# Mutating a nanobody against a bacterial rhodanese-like protein

The target is a bacterial rhodanese-like domain-containing protein.

Target sequence: MLIVDTMPKKDSYDKEHIPGAVQFEFPIEEMKEMSAEQQAAFGKLLGADKARLIVVYCGFPKCGRSHNGAVWAKKLGYANVVRYVGGIKAWNEADYPVAKEQ

Starting nanobody, numbered sequentially: QVQLQESGGGLVQAGGSLRLSCTASGRTSDILIMGWFRQAPGKDREFVAAIFFPDDSTDNAGSVKGRFTISRDNAKNTVYLQMNSLKPEDTAVYYCAAFVLADDATDYYFKYWGQGTQVTVSS

Predicted structure:
């Protein structure tokens, strides 16, 4: 399993994220196109196992960032992509542990 | 460690319904996600549905959206898969899985599998 935080690095991920999550920022607005360079970077992050479970999340249920992350992970050929719709807000409200970057 | 026990599989006609159950036992306080995966003969195991324990939010594979619903009974550590409008292509062994938060710096999560329950949908 790989967990992807789709929020900005400095303003969000570095301050708190789900333990073990990696980061790749997606925009809030629908991302209809993704450059070849961005696709290569995202594919490198997701890794060679196209069958692994990929969990994407952002801040809260209406956040479009994780929708974009899920759509593009599927377009890159990852078969098992799941959105955590509740995001970091619901995680915190349930008092689950968080990690941060030093 | 966590043990998972599936039940509720069986033979059903196309258009019918089944409800699968999965009960988790052992160290269940650290479960992050429980979900269902399925494997048809000659195919890879594929994701079906998941429920996130922090807030009970769910997600389903596109192939089962609108037909399958995952839910949870917190008091019993039991997850259900309600399968409606079943099709012959839903025929598979259905496996319950749990992803459990770990304190190990090298592995943040442990994955546990049940033994599987057979679902057969006849035309």
């Amino acid at each position: 399993m790989l967990i992807v935080d789709t929020m900005p690095k400095k303003d969000s991920y570095d301050k708190e994220h789900i333990p073990g999550a990696v980061q790749f920022e997606f925009p809030i607005e629908e991302m209809k196109e993704m450059s070849a360079e961005q696709q290569a970077a995202f594919g490198k992050l997701l890794g060679a196992d196209k069958a692994r479970l990929i969990v994407v999340y952002c801040g809260f249920p209406k956040c479009g960032r994780s929708h974009n992350g899920a759509v593009w992970a599927k377009k890159l050929g990852y078969a098992n992509v799941v959105r955590y719709v509740g995001g970091i807000k619901a995680w915190n409200e349930a008092d689950y542990p968080v990690a941060k970057e030093q | 460690q966590v043990q998972l026990q599936e039940s509720g599989g069986g033979l059903v006609q196309a258009g019918g319904s089944l409800r699968l159950s999965c009960t988790a036992s052992g160290r269940t306080s650290d479960i992050l996600i429980m979900g269902w995966f399925r494997q048809a003969p000659g195919k890879d195991r594929e994701f079906v549905a998941a429920i996130f324990f922090p807030d009970d939010s769910t997600d389903n594979a596109g192939s089962v959206k609108g037909r399958f619903t995952i839910s949870r009974d917190n008091a019993k550590n039991t997850v259900y898969l309600q399968m409606n409008s079943l099709k012959p292509e839903d025929t598979a062994v259905y496996y319950c899985a749990a992803f459990v938060l770990a304190d190990d710096a090298t592995d943040y999560y442990f994955k546990y599998w049940g033994q599987g329950t057979q679902v057969t949908v006849s035309s």

All structures and binding effects described here are model predictions, not experimental findings.

## P54Y

Mutating P54 in the nanobody's CDR2 to tyrosine gave a much poorer predicted binder than the starting design, the first reference. The proline had rested against the target's W91 and Y96, and the variant could not be placed reliably. A compact, rigid ring may suit these aromatics better than a bulky tyrosine.

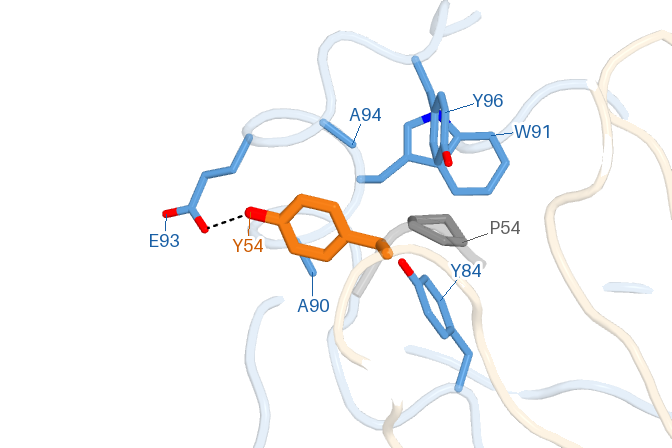
P54Y near target residues Y84, A90, W91, E93, A94 and Y96, with the old side chain gray, the new one orange and the target's residues blue. In every panel, a dashed line is a polar contact in that particular model; the description keeps to bonds found in a majority of the models.

## F53V

Next door in CDR2, F53V left predicted binding essentially unchanged and was not kept. Phenylalanine and valine both only grazed the target's Y96, so the aromatic ring seemed to add little.

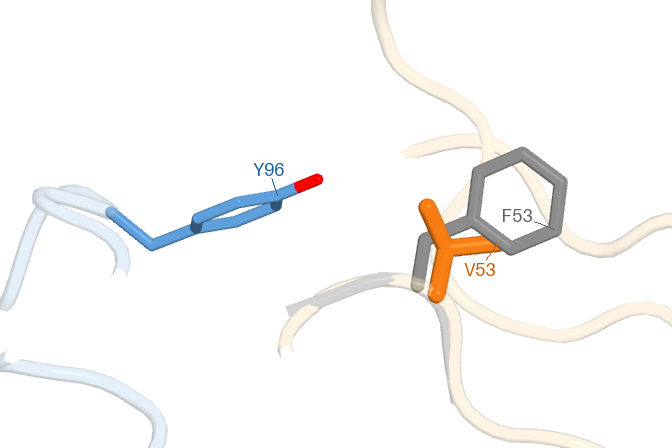
F53V beside the target's Y96.

## L32Q

The CDR1 variant L32Q was far less likely to bind, by the model. Leucine had packed against the target's W91, whereas glutamine yielded no trustworthy complex. A polar amide is probably a poor substitute for hydrocarbon against this tryptophan.

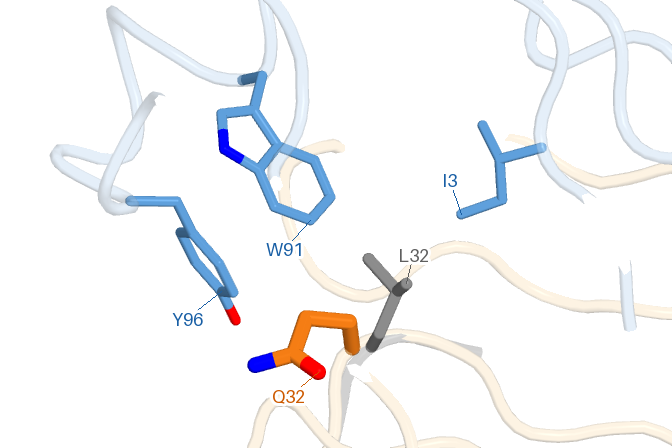
L32Q with the target's I3, W91 and Y96.

## D59I

With D59I in CDR2, the nanobody was expected to be a much weaker binder. The aspartate had touched the target's V82 and hydrogen-bonded to the backbone of R83. Isoleucine's side chain cannot form that bond, which may explain why the model found no convincing pose.

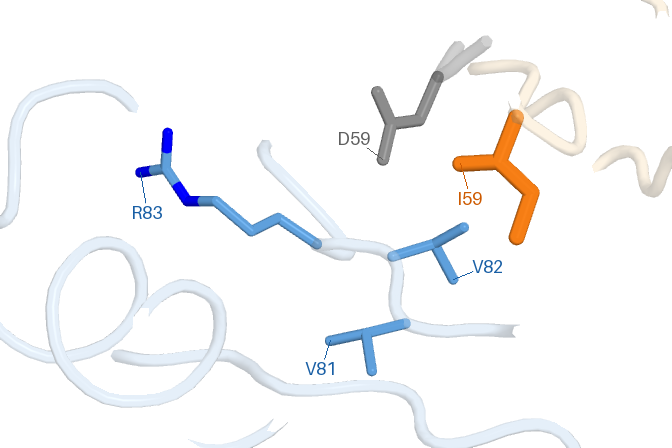
D59I alongside the target's V81, V82 and R83.

## Y109R

Y109R, in CDR3, made a poorer predicted binder. Tyrosine had lain against the target's M1, I3 and P19 and hydrogen-bonded to the P19 backbone. Arginine held no lasting contact, perhaps because its charge suits this nonpolar patch badly. The nanobody's Y108 took over the packing on M1 and I3.

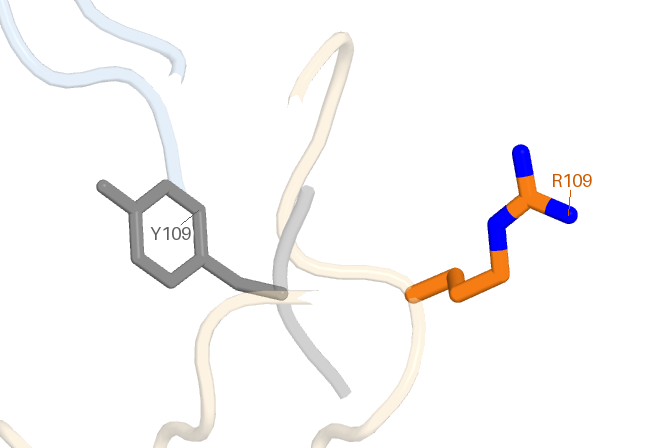
Y109R, with the old binder overlaid on the new pose and no target residue near enough to draw.

## Y109L

Leucine at the same position was expected to be a far weaker binder than the reference. It still touched the target's M1 and I3, but lost both the packing and the hydrogen bond with P19. The nanobody's L101 reached P19, while its Y108 let go of P19 and G20.

Hydrophobicity alone apparently cannot replace this tyrosine, though the contacts do not explain why leucine fared worse than arginine.

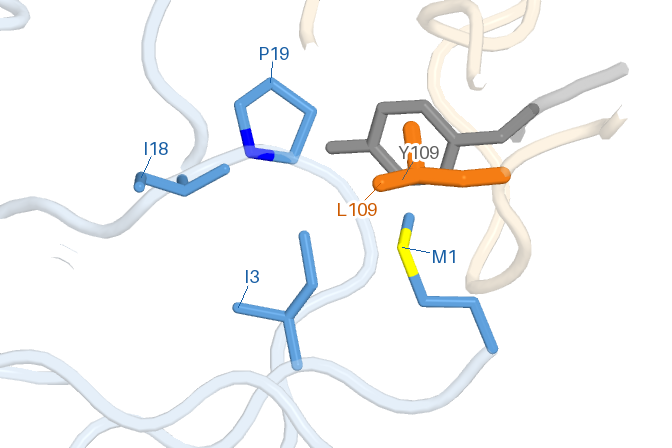
Y109L with the target's M1, I3, I18 and P19.

## D55E

Lengthening CDR2's D55 to glutamate left the nanobody much less likely to bind, by the model. Aspartate had nestled against the target's Y84 and A90, and the variant had no dependable pose. Since the charge was preserved, the extra length may have been the problem.

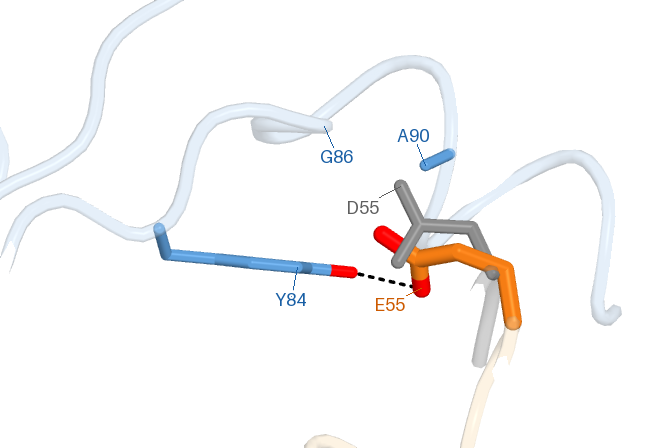
D55E near the target's Y84, G86 and A90.

## F99I

The CDR3 mutation F99I produced a poorer predicted binder. Phenylalanine had spanned the target's M1 and L53, while isoleucine reached only M1. The nanobody's F110 picked up L53, but its Y109 lost contact with I3 and the hydrogen bond to P19. The large ring may both cover this hydrophobic patch and help position the loop.

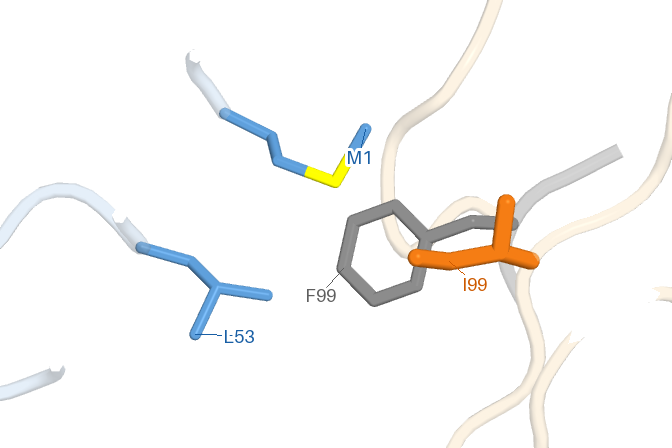
F99I with the target's M1 and L53.

## D107G

D107G, also in CDR3, was a better predicted binder and became the reference. Aspartate had made no consistent target contact, and glycine only brushed the target's P19 and G20. The nanobody's Y108 left those residues, while its D104 gained packing on the target's P97. Removing a charge or freeing the backbone may have let the loop settle more favorably.

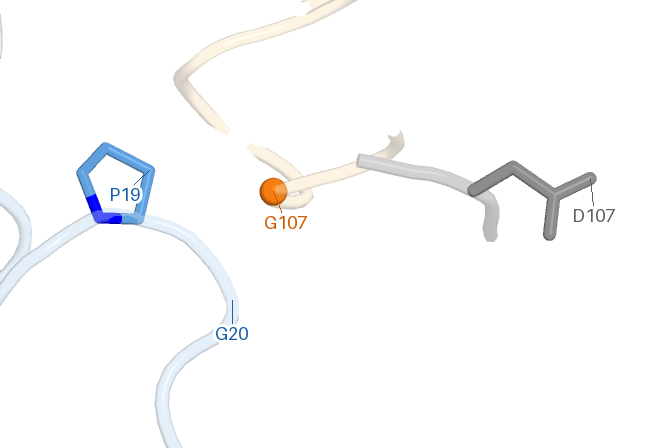
D107G near the target's P19 and G20, with the old binder overlaid on the new pose.

## F99L

On this new reference, F99L was far less likely to bind, by the model. Where phenylalanine had covered the target's M1 and L53, leucine gave no credible docking arrangement. Together with isoleucine, this suggests that a smaller aliphatic group cannot stand in for the flat ring.

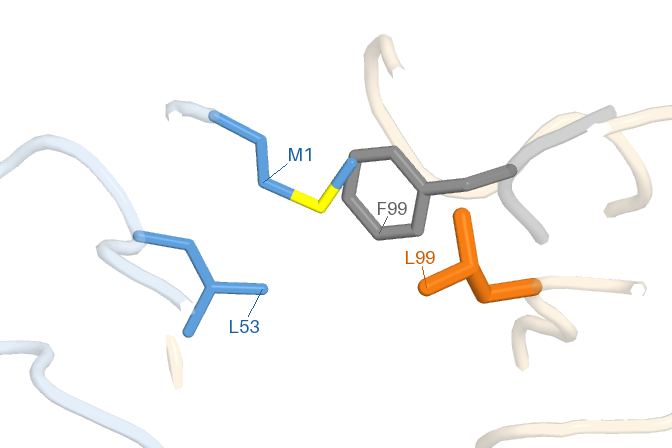
F99L beside the target's M1 and L53.

## I33L

The CDR1 variant I33L was expected to be a stronger binder, and it became the reference with D107G retained. Isoleucine had packed on the target's M1, whereas leucine only skimmed M1 and V55.

The gains came elsewhere: the backbone of the nanobody's I31 hydrogen-bonded to the target's Y96, and its L101 packed on P97. Moving the side-chain branch away from the backbone may have helped CDR1 sit better.

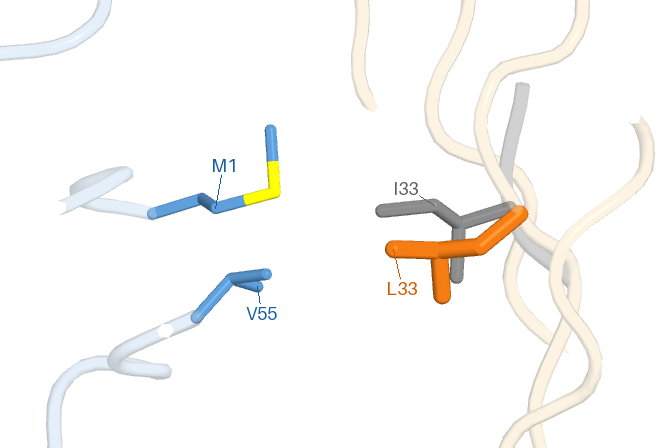
I33L with the target's M1 and V55.

## D55V

Valine in place of CDR2's D55 made a much poorer predicted binder. The aspartate had sat against the target's Y84 and A90, and the model could not settle on a pose without it. Taken with glutamate, this hints that the site prefers a side chain that is both short and polar.

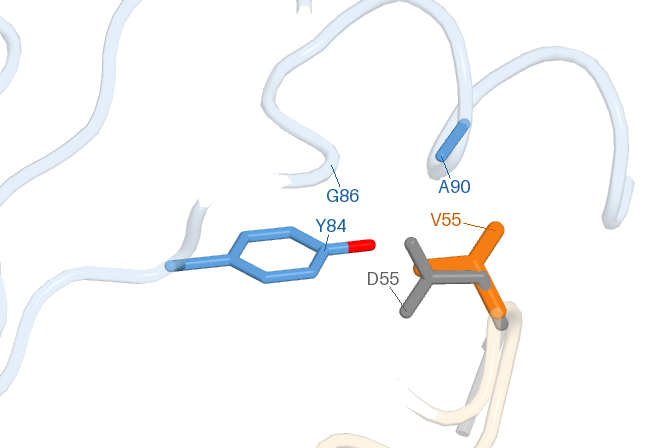
D55V near the target's Y84, G86 and A90, with the variant overlaid on the earlier design's pose.

## F53G

Removing the side chain at CDR2 position 53 made the nanobody more likely to bind, by the model, and F53G joined D107G and I33L in the reference. Like phenylalanine, glycine hardly touched the target's Y96. However, the nanobody's L32 gained packing on the target's I3, and its P54 replaced D55 against Y84.

Valine had made no difference here on the starting design, so the benefit may come from glycine's backbone freedom.

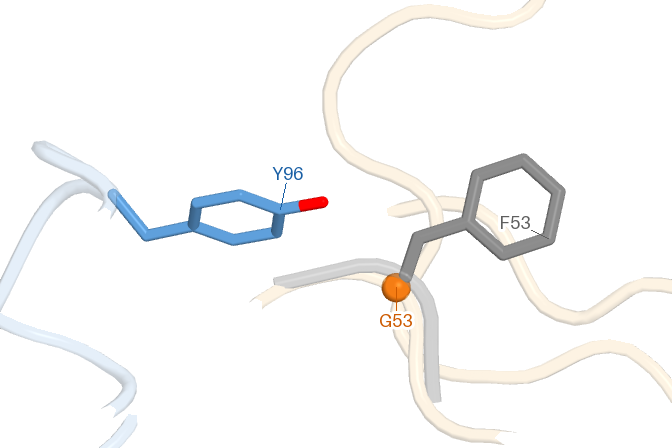
F53G beside the target's Y96.

## L33I

Restoring isoleucine in CDR1 with L33I gave a poorer predicted binder, so leucine stayed. Both lightly touched the target's L53 and V55, and isoleucine also brushed M1, but the neighboring L32 lost its packing on the target's I3. This again suggests that position 33 acts through its neighbors.

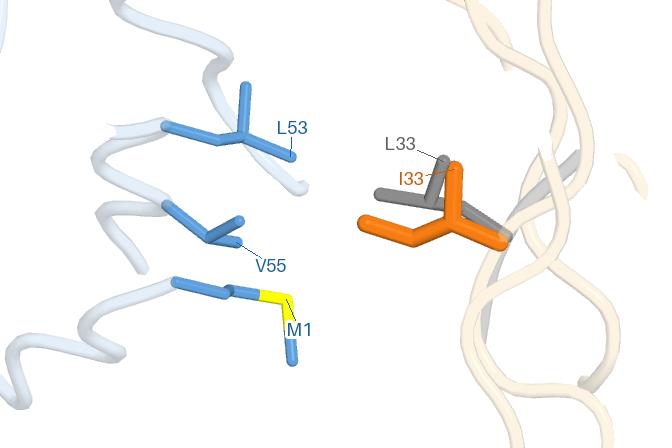
L33I with the target's M1, L53 and V55.

## D104S

In CDR3, D104S was about as likely to bind as the reference, by the model, and was not carried forward. Serine packed against the target's P19 and P97 just as aspartate had, so the negative charge seems dispensable.

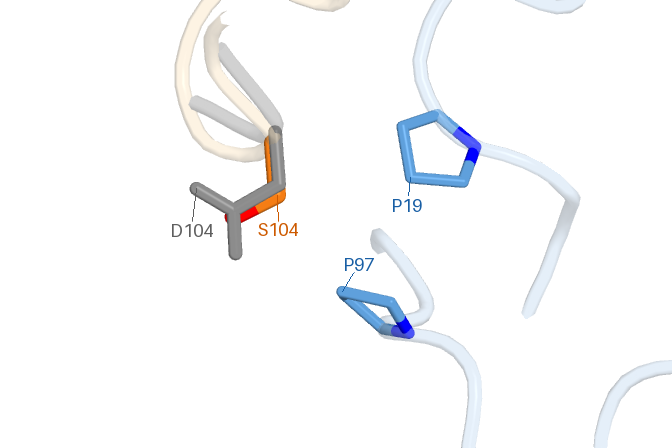
D104S with the target's P19 and P97.

## F52L

The CDR2 variant F52L was expected to be a weaker binder. Phenylalanine had stretched across the target's V55, V82, R83 and Y84, while leucine retained only V82 and Y84.

The nanobody's P54 traded the target's Y84 for A94, and its D55 gained packing and a hydrogen bond with Y84, but I31 lost its bond to Y96. These shifts apparently could not make up for the ring's broad coverage.

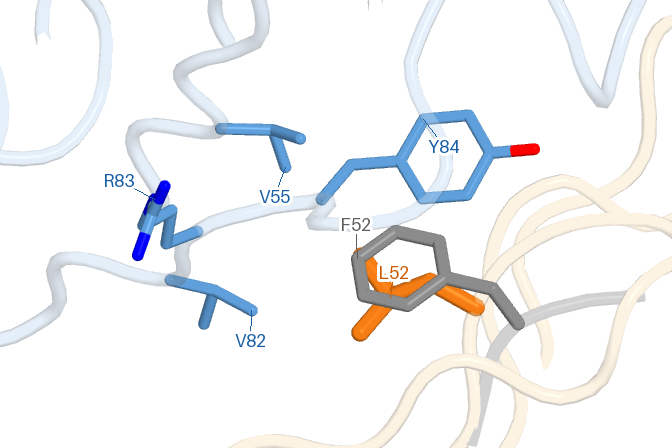
F52L with the target's V55, V82, R83 and Y84.

## The final design

The best design combined I33L, F53G and D107G. It was a far better predicted binder than the starting nanobody, with a confidently modelled interface.

Final sequence: QVQLQESGGGLVQAGGSLRLSCTASGRTSDILLMGWFRQAPGKDREFVAAIFGPDDSTDNAGSVKGRFTISRDNAKNTVYLQMNSLKPEDTAVYYCAAFVLADDATGYYFKYWGQGTQVTVSS

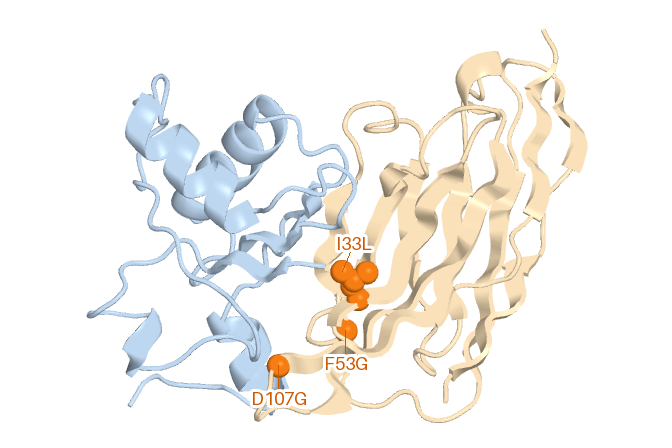
The final complex, with the target pale blue, the nanobody pale orange and side chains that differ from the start shown as orange spheres.

## What this target wants

The predictions favor aromatic rings at three nanobody positions: F52 across the target's V55 and V82 to Y84, F99 on M1 and L53, and Y109 on M1 and I3 with a hydrogen bond to the P19 backbone. They also favor hydrophobic L32 and compact P54 against the target's W91, a short, polar D55 beside A90, and D59 bonding to the R83 backbone.

The nanobody's I31, L101 and framework residues F37 and F47 contributed further contacts but were never varied. Position 104 accepted either aspartate or serine.

The model's preferences argue against swapping those three rings for aliphatic side chains, putting arginine at 109 or glutamine at 32, enlarging 54 or 55, or making 55 or 59 hydrophobic. The predicted gains came at the margins of the interface, where leucine at 33 and glycine at 53 and 107 hardly touched the target but seemed to help nearby residues fit.